# Fitting a minibinder to a DUF2384 domain

This site asks a binder to cover greasy helical side chains while satisfying the acids and arginines right beside them. The target is a DUF2384 domain-containing protein from an Acidobacteriota bacterium, and the 92-residue binder meets it mainly with β-strands. All structures and outcomes here come from computation, with nothing measured in a lab.

Target: MAIVSEKEKSTAQRKYTIKTLLGVETTNNLKLAKAVEAGFSFDALERLGKSTGLSLERLRVAMRITPRTLTRRRKQRKLSPEESDRLVSVSRLLAQTFELFEGNKESGMRWVTSPNRALNGQSPLEVAATETGAREVENLIGRLEHGVFT

Starting binder: MLILNYKVAGKSFRADIFPINDERAVAMIYDIDKDYKTLLERKVPVRDYKLNKDGKPVGYYDIAFKDSDGKLVRVTFHRDGDKLTLVKGTSN

Predicted starting complex, target first:
Amino acid sequence: MAIVSEKEKSTAQRKYTIKTLLGVETTNNLKLAKAVEAGFSFDALERLGKSTGLSLERLRVAMRITPRTLTRRRKQRKLSPEESDRLVSVSRLLAQTFELFEGNKESGMRWVTSPNRALNGQSPLEVAATETGAREVENLIGRLEHGVFT
Amino acid sequence: MLILNYKVAGKSFRADIFPINDERAVAMIYDIDKDYKTLLERKVPVRDYKLNKDGKPVGYYDIAFKDSDGKLVRVTFHRDGDKLTLVKGTSN
Repeated sequence: MAIVSEKEKSTAQRKYTIKTLLGVETTNNLKLAKAVEAGFSFDALERLGKSTGLSLERLRVAMRITPRTLTRRRKQRKLSPEESDRLVSVSRLLAQTFELFEGNKESGMRWVTSPNRALNGQSPLEVAATETGAREVENLIGRLEHGVFT
Repeated sequence: MLILNYKVAGKSFRADIFPINDERAVAMIYDIDKDYKTLLERKVPVRDYKLNKDGKPVGYYDIAFKDSDGKLVRVTFHRDGDKLTLVKGTSN
């Protein structure tokens, strides 16, 4: 009997982690906090959009950035610390979603962007634009992961 | 994403199936008659997974849930590519 390790079965999941979504070398919280304070490059936002298929418009809404601010940040090529923290939060939601969907990007992205009746008709991505909403979506993901008890 | 509106014992439900792989999907079931009240949210196994001649997934989802009156409903959905159909539904 061949036992396939959790690491081997989750290779596709590891492709869509906070580390790979943001293009950082580590998910160490202290180092990540330093990167947030320094401000991520605008390239990190563009990379997240490319790897997930989310438009910059969808991402700016999820991060609560106005269209005018987005235009300015595109020219500056740098996000503020506050915007960078929101980028991390969106990336964490997406990484948790991809983990839930066992690395299936298409299904995970469809779920996170689709209206959900448990979220009063809003998508998980829309609800997660506030900290309170993000906690609720995290709870929903947890129920989906752990609601299958044998 | 696969969507199916269906009836069992005169009650109307909606299933949203988000396939994950050849082993599991995320399933959500709503009571249409009760303003789409959530009745089920969980990962469910796929049974008899195979590819059809077009290379698209085929399989079955056997799901049990309680309706808004507390009655046990058991459904079997068949997936063939992008199509989802109800092939069995019972209510106690």

Mutations are always in the binder, and each mutant is compared with the baseline, the best design so far.

## The aromatic patch and its arginine rim

What F18→W does to predicted binding is improve it. On strand 2, phenylalanine packs against the target's F101, R110 and W111. The larger indole keeps these and reaches S114, so wider coverage is a plausible cause. The pose also shifts, bringing binder R14 against target R117 and binder E23 near target E102, both like-charge pairings. W18 joins the baseline.

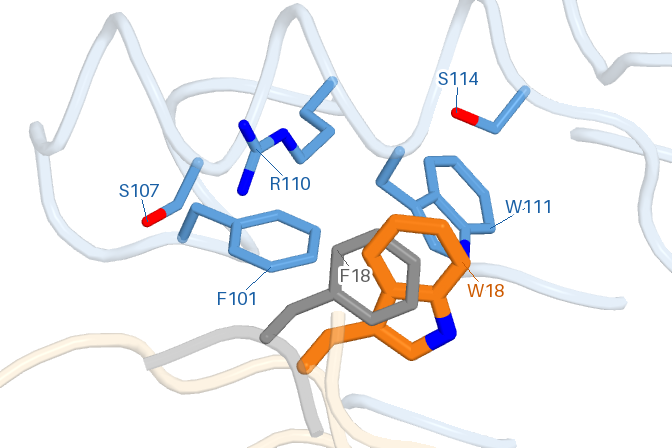
F18→W beside target F101, R110, W111 and S114, with the old side chain gray, the new one orange and target residues blue. Dashes in these pictures mark polar contacts in a single prediction; the text counts only contacts that most of the models share.

W18→L + Y30→F probably leaves the binder holding the target less tightly. Leucine still meets the aromatic patch but falls short of target S114, while F30 on strand 3 lies against target R117 as tyrosine does. Losing the indole is the likelier cost, though neither mutation is isolated.

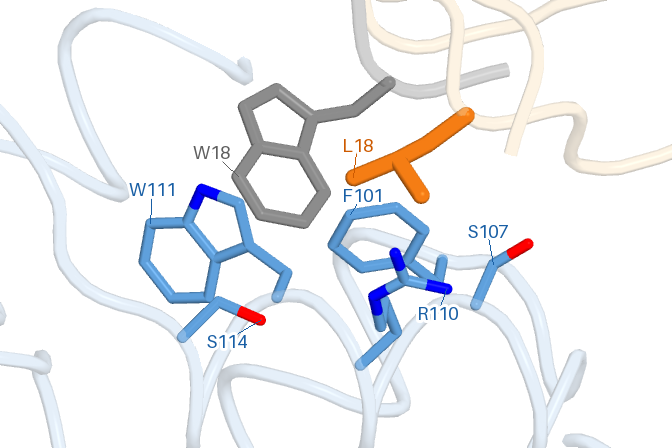
W18→L with target F101, R110, W111 and S114.

With R14→Q + M28→E + Y36→R, predicted binding goes down. Q14 only grazes target R117, and R36 on strand 4 puts a new positive charge against it. On strand 3, E28 trades methionine's packing on target W111, N116, L140 and L144 for a hydrogen bond to N116. A carboxylate may be costly so near hydrophobic residues.

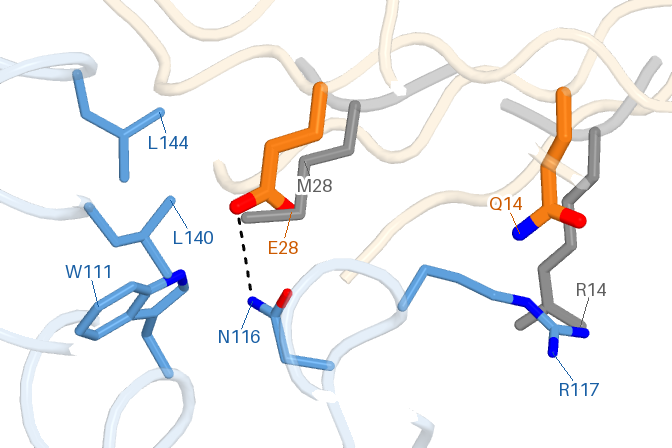
M28→E and R14→Q with target W111, N116, R117, L140 and L144.

## The acidic cluster and nearby strands

The computed affinity of M28→I + K43→Q comes out far behind the baseline. K43, on strand 4, forms salt bridges with target E102 and E145 and hydrogen-bonds to the backbones of L100 and L144. Neutral glutamine retains only a bond to the L144 backbone. Branched I28 also loses methionine's packing, so both mutations may contribute.

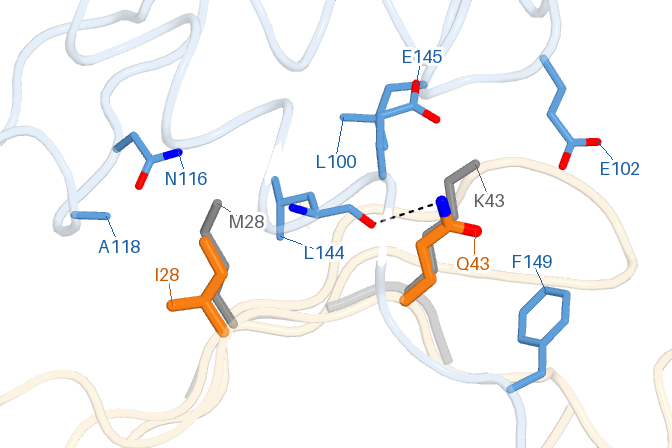
K43→Q and M28→I with target L100, E102, N116, L144 and E145.

The complex with Y30→L + K43→R is likely looser than the baseline's. L30 still touches target R117, but has no flat ring to offer its guanidinium. R43 keeps the salt bridge to target E102 and swaps the one to E145 for a hydrogen bond to that residue's backbone. Binder M28 also slips off target N116 and L144, toward A118.

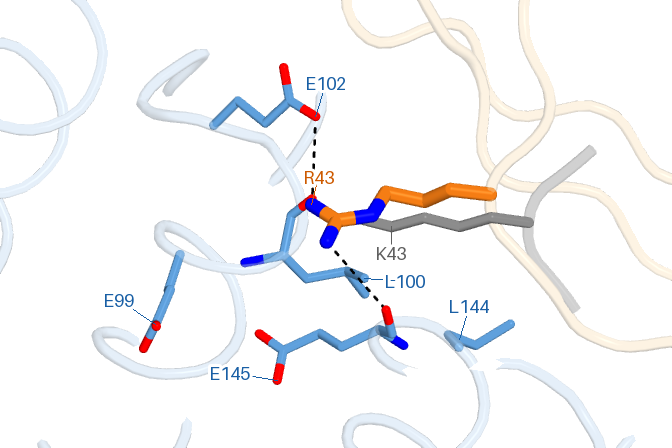
K43→R with target L100, E102, L144 and E145.

The I20→V + Y30→F + K43→R mutant looks like a worse binder in the prediction. V20, on strand 2, preserves the packing on target F101 and E102 and the backbone hydrogen bond to N104, and F30 stays on R117. Arginine again lacks the E145 salt bridge. That loss, or valine's smaller surface, could be responsible.

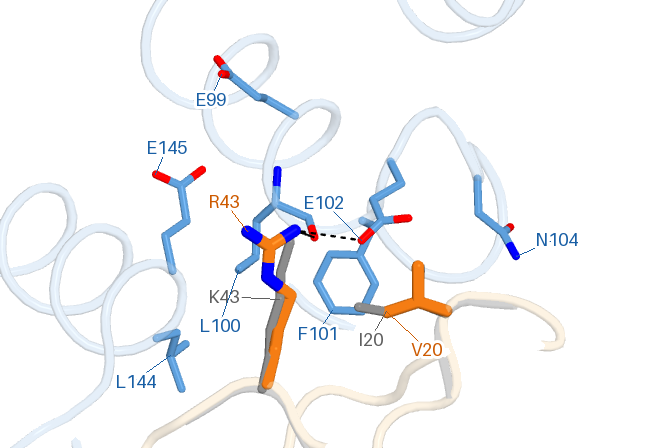
K43→R and I20→V with target L100, F101, E102, N104 and E145.

I20→L + R42→E sharply reduces predicted binding, and no reliable complex emerges. In the baseline, I20 sits against target F101 and E102, and R42 on strand 4 rests on target G147. Leucine's different branching might fit poorly, or the charge reversal might be unwelcome near the target's acids. Without a pose, neither idea can be checked.

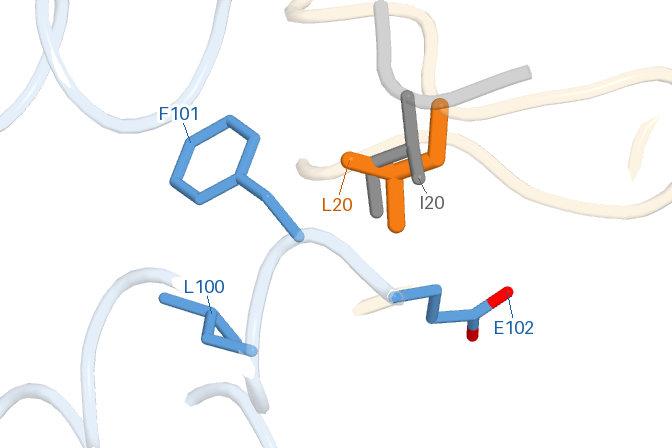
I20→L with target L100, F101 and E102.

## The edges of the interface

F65→Y probably leaves the binder holding on just as tightly. Neither ring makes lasting contact with the target from this spot on strand 6, so the hydroxyl has no evident partner there. Binder R14 loses its packing on target R117 at no apparent cost. F65 stays.

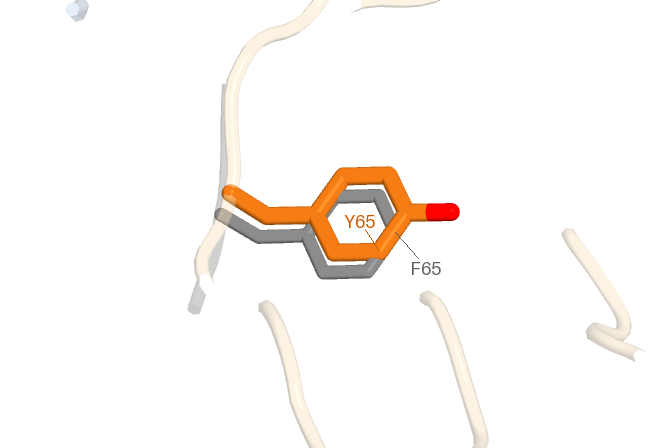
F65→Y, with no target residue near enough to draw.

For R24→Q + Y36→L + R42→N, expected binding drops steeply. Glutamine on strand 3 gives up R24's salt bridge to target E102. L36 still meets target R117, but N42 only brushes L144 and G147, and neighboring binder K43 loses its backbone bond to L144. The lost charge pair and disturbed strand edge are both reasonable suspects.

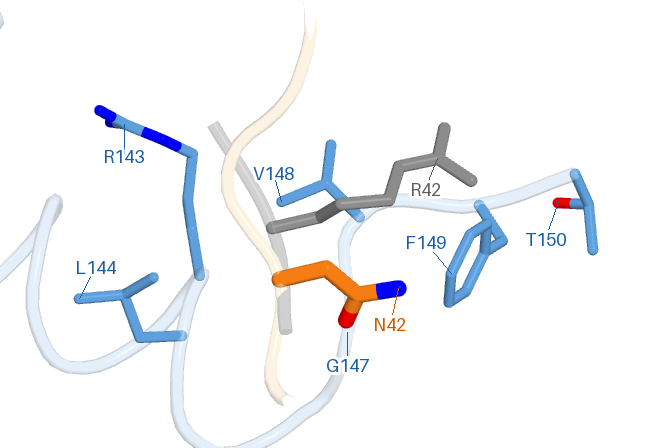
R42→N with target R143, L144, G147 and V148.

The predicted affinity of Y30→F + T38→S comes out ahead. Without its hydroxyl, the ring at 30 packs on target A118 as well as R117. On strand 4, serine drops threonine's faint contact with A118. Perhaps the pair lets the ring settle closer, but credit cannot be split. Both enter the baseline, and the earlier setbacks containing F30 now point more toward its companion mutations.

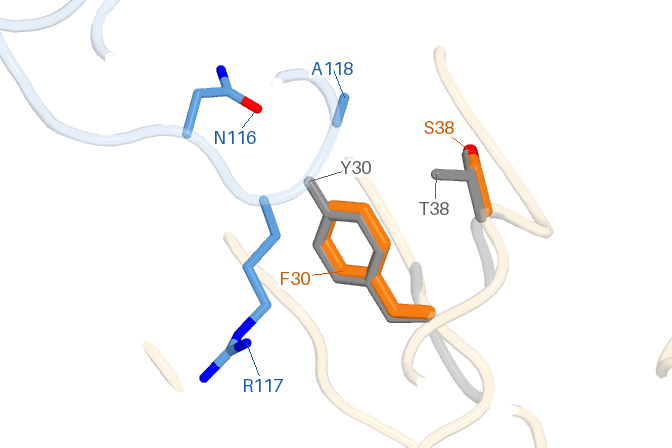
Y30→F and T38→S with target N116, R117 and A118.

The complex bearing M1→W + R14→D is likely no different in strength from the baseline's. W1, at the binder's N-terminus, packs on target R110 and S114, where methionine hardly reaches R110. D14 turns a like-charge pairing with target R117 into a salt bridge. These attractive contacts bring no net gain, possibly because exposed groups compete with water. Neither mutation is kept.

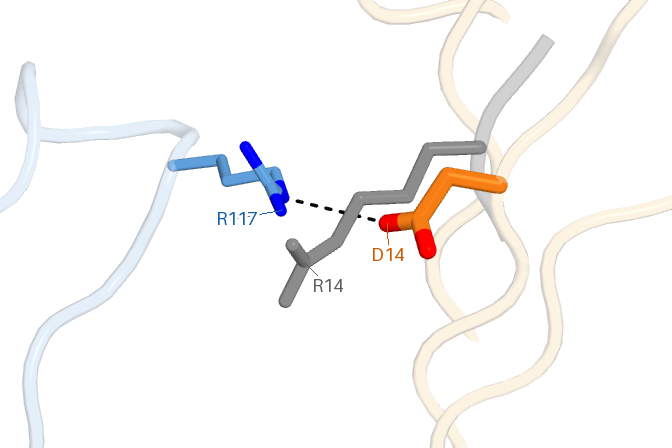
R14→D with target R117.

## The central strands and the target's tail

W18→T + M28→L + F30→D looks, computationally, like a much worse binder, with no dependable docking. It removes the indole from the target's aromatic patch and the ring from R117 and A118, and alters the side chain touching N116. Aspartate could in principle pair with R117, but the lost packing probably outweighs that.

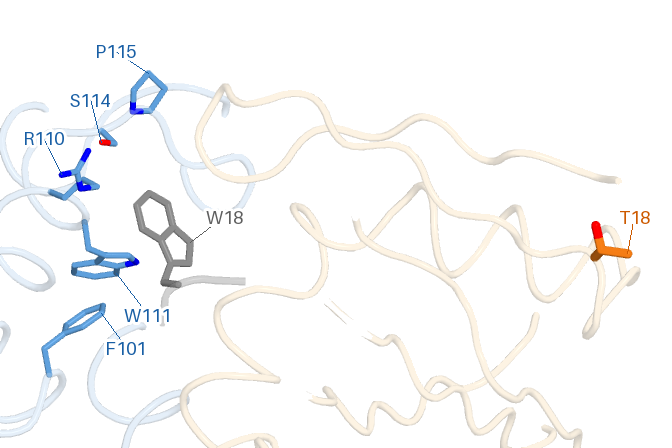
W18→T laid onto the baseline's pose, with target F101, R110, W111 and S114.

What K43→D does to predicted binding is cut it drastically, again leaving no trustworthy pose. This mutation stands alone, so the position clearly matters in the model. A short, negative side chain replaces the long, positive one that bridges target E102 and E145, presumably turning attraction into repulsion.

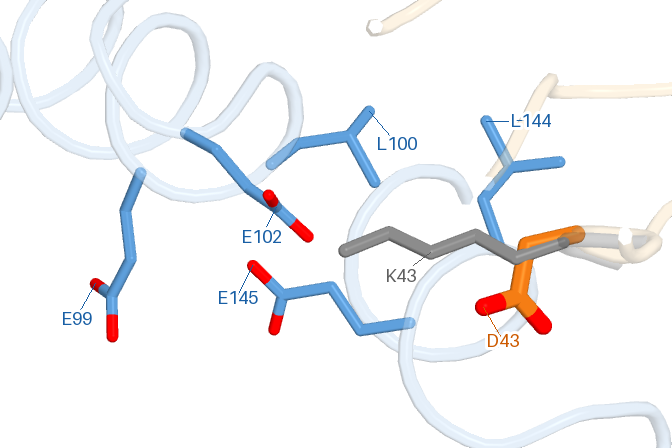
K43→D with target L100, E102, L144 and E145.

M28→Q + R42→A + R79→H probably leaves the binder gripping more tightly. By now methionine packs only on target N116, and glutamine hydrogen-bonds to it without the charge E28 carried. A42 nestles against target G147, whereas R42 in this baseline merely skims L144, and binder E41 gains packing on target R143. Position 79, on strand 7, has no persistent target contact either way. All three are carried forward, their separate contributions unknown.

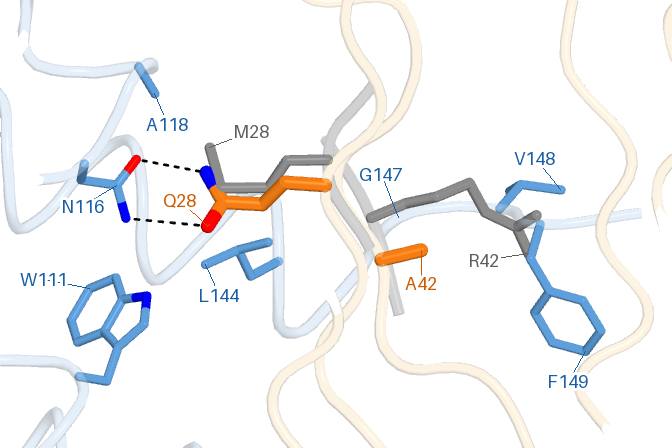
M28→Q and R42→A with target W111, N116, L144 and G147.

With L40→K + K43→R + I63→L, predicted binding stays put. K40 on strand 4 hydrogen-bonds to the backbone of target V148, while L63 on strand 6 and A42 pack on target F149. R43 once more lacks the E145 salt bridge. Gains at the tail may offset that, or arginine may simply be tolerated here. The baseline stands.

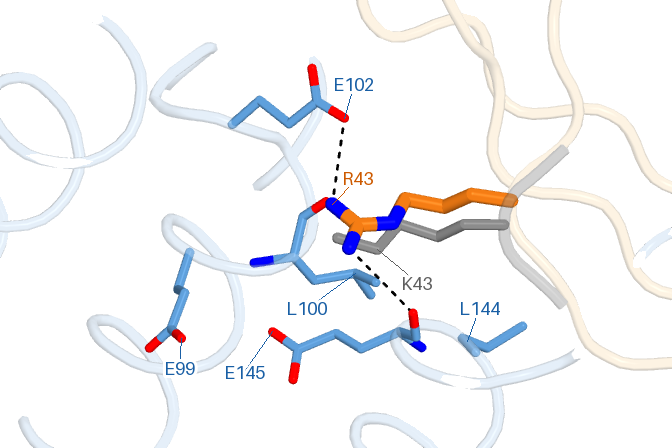
K43→R with target L100, E102, L144 and E145.

## What the target wants

The best design carries F18→W + M28→Q + Y30→F + T38→S + R42→A + R79→H. It has a confidently modelled interface and is predicted to bind far better than the starting binder.

Final binder: MLILNYKVAGKSFRADIWPINDERAVAQIFDIDKDYKSLLEAKVPVRDYKLNKDGKPVGYYDIAFKDSDGKLVRVTFHHDGDKLTLVKGTSN

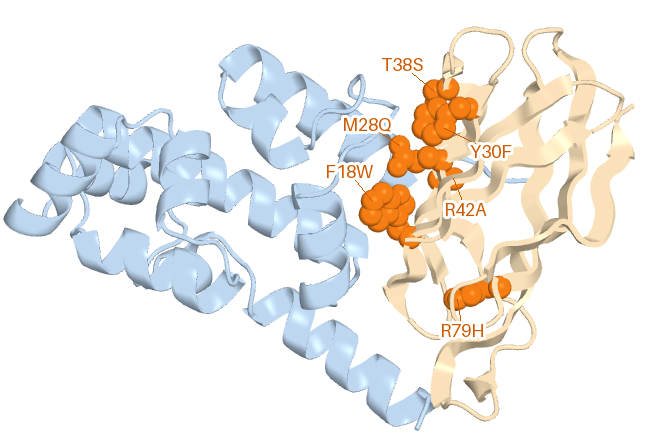
The final complex, with the target pale blue, the binder pale orange and side chains that differ from the start as orange spheres.

The predictions favor a large aromatic at binder position 18, covering target F101, R110, W111 and S114, and lysine at 43, between target E102 and E145. These positions have the cleanest evidence. Arginine at 43 appears in no improved mutant.

Combined mutations give softer support for I20 against target F101, R24 paired with E102, a neutral amide at 28 for N116, phenylalanine at 30 over R117 and A118, and alanine at 42 against G147. In the final model, binder E41 also forms a salt bridge with target R143, while V44, P45 and A64 hold the tail at F149 and T150, though none of these is varied.

The predictions argue against an acid at 43 above all and, less directly, against shrinking 18, losing the ring at 30 or neutralizing 24 or 43. Extra contacts at the rim do not reliably raise computed affinity.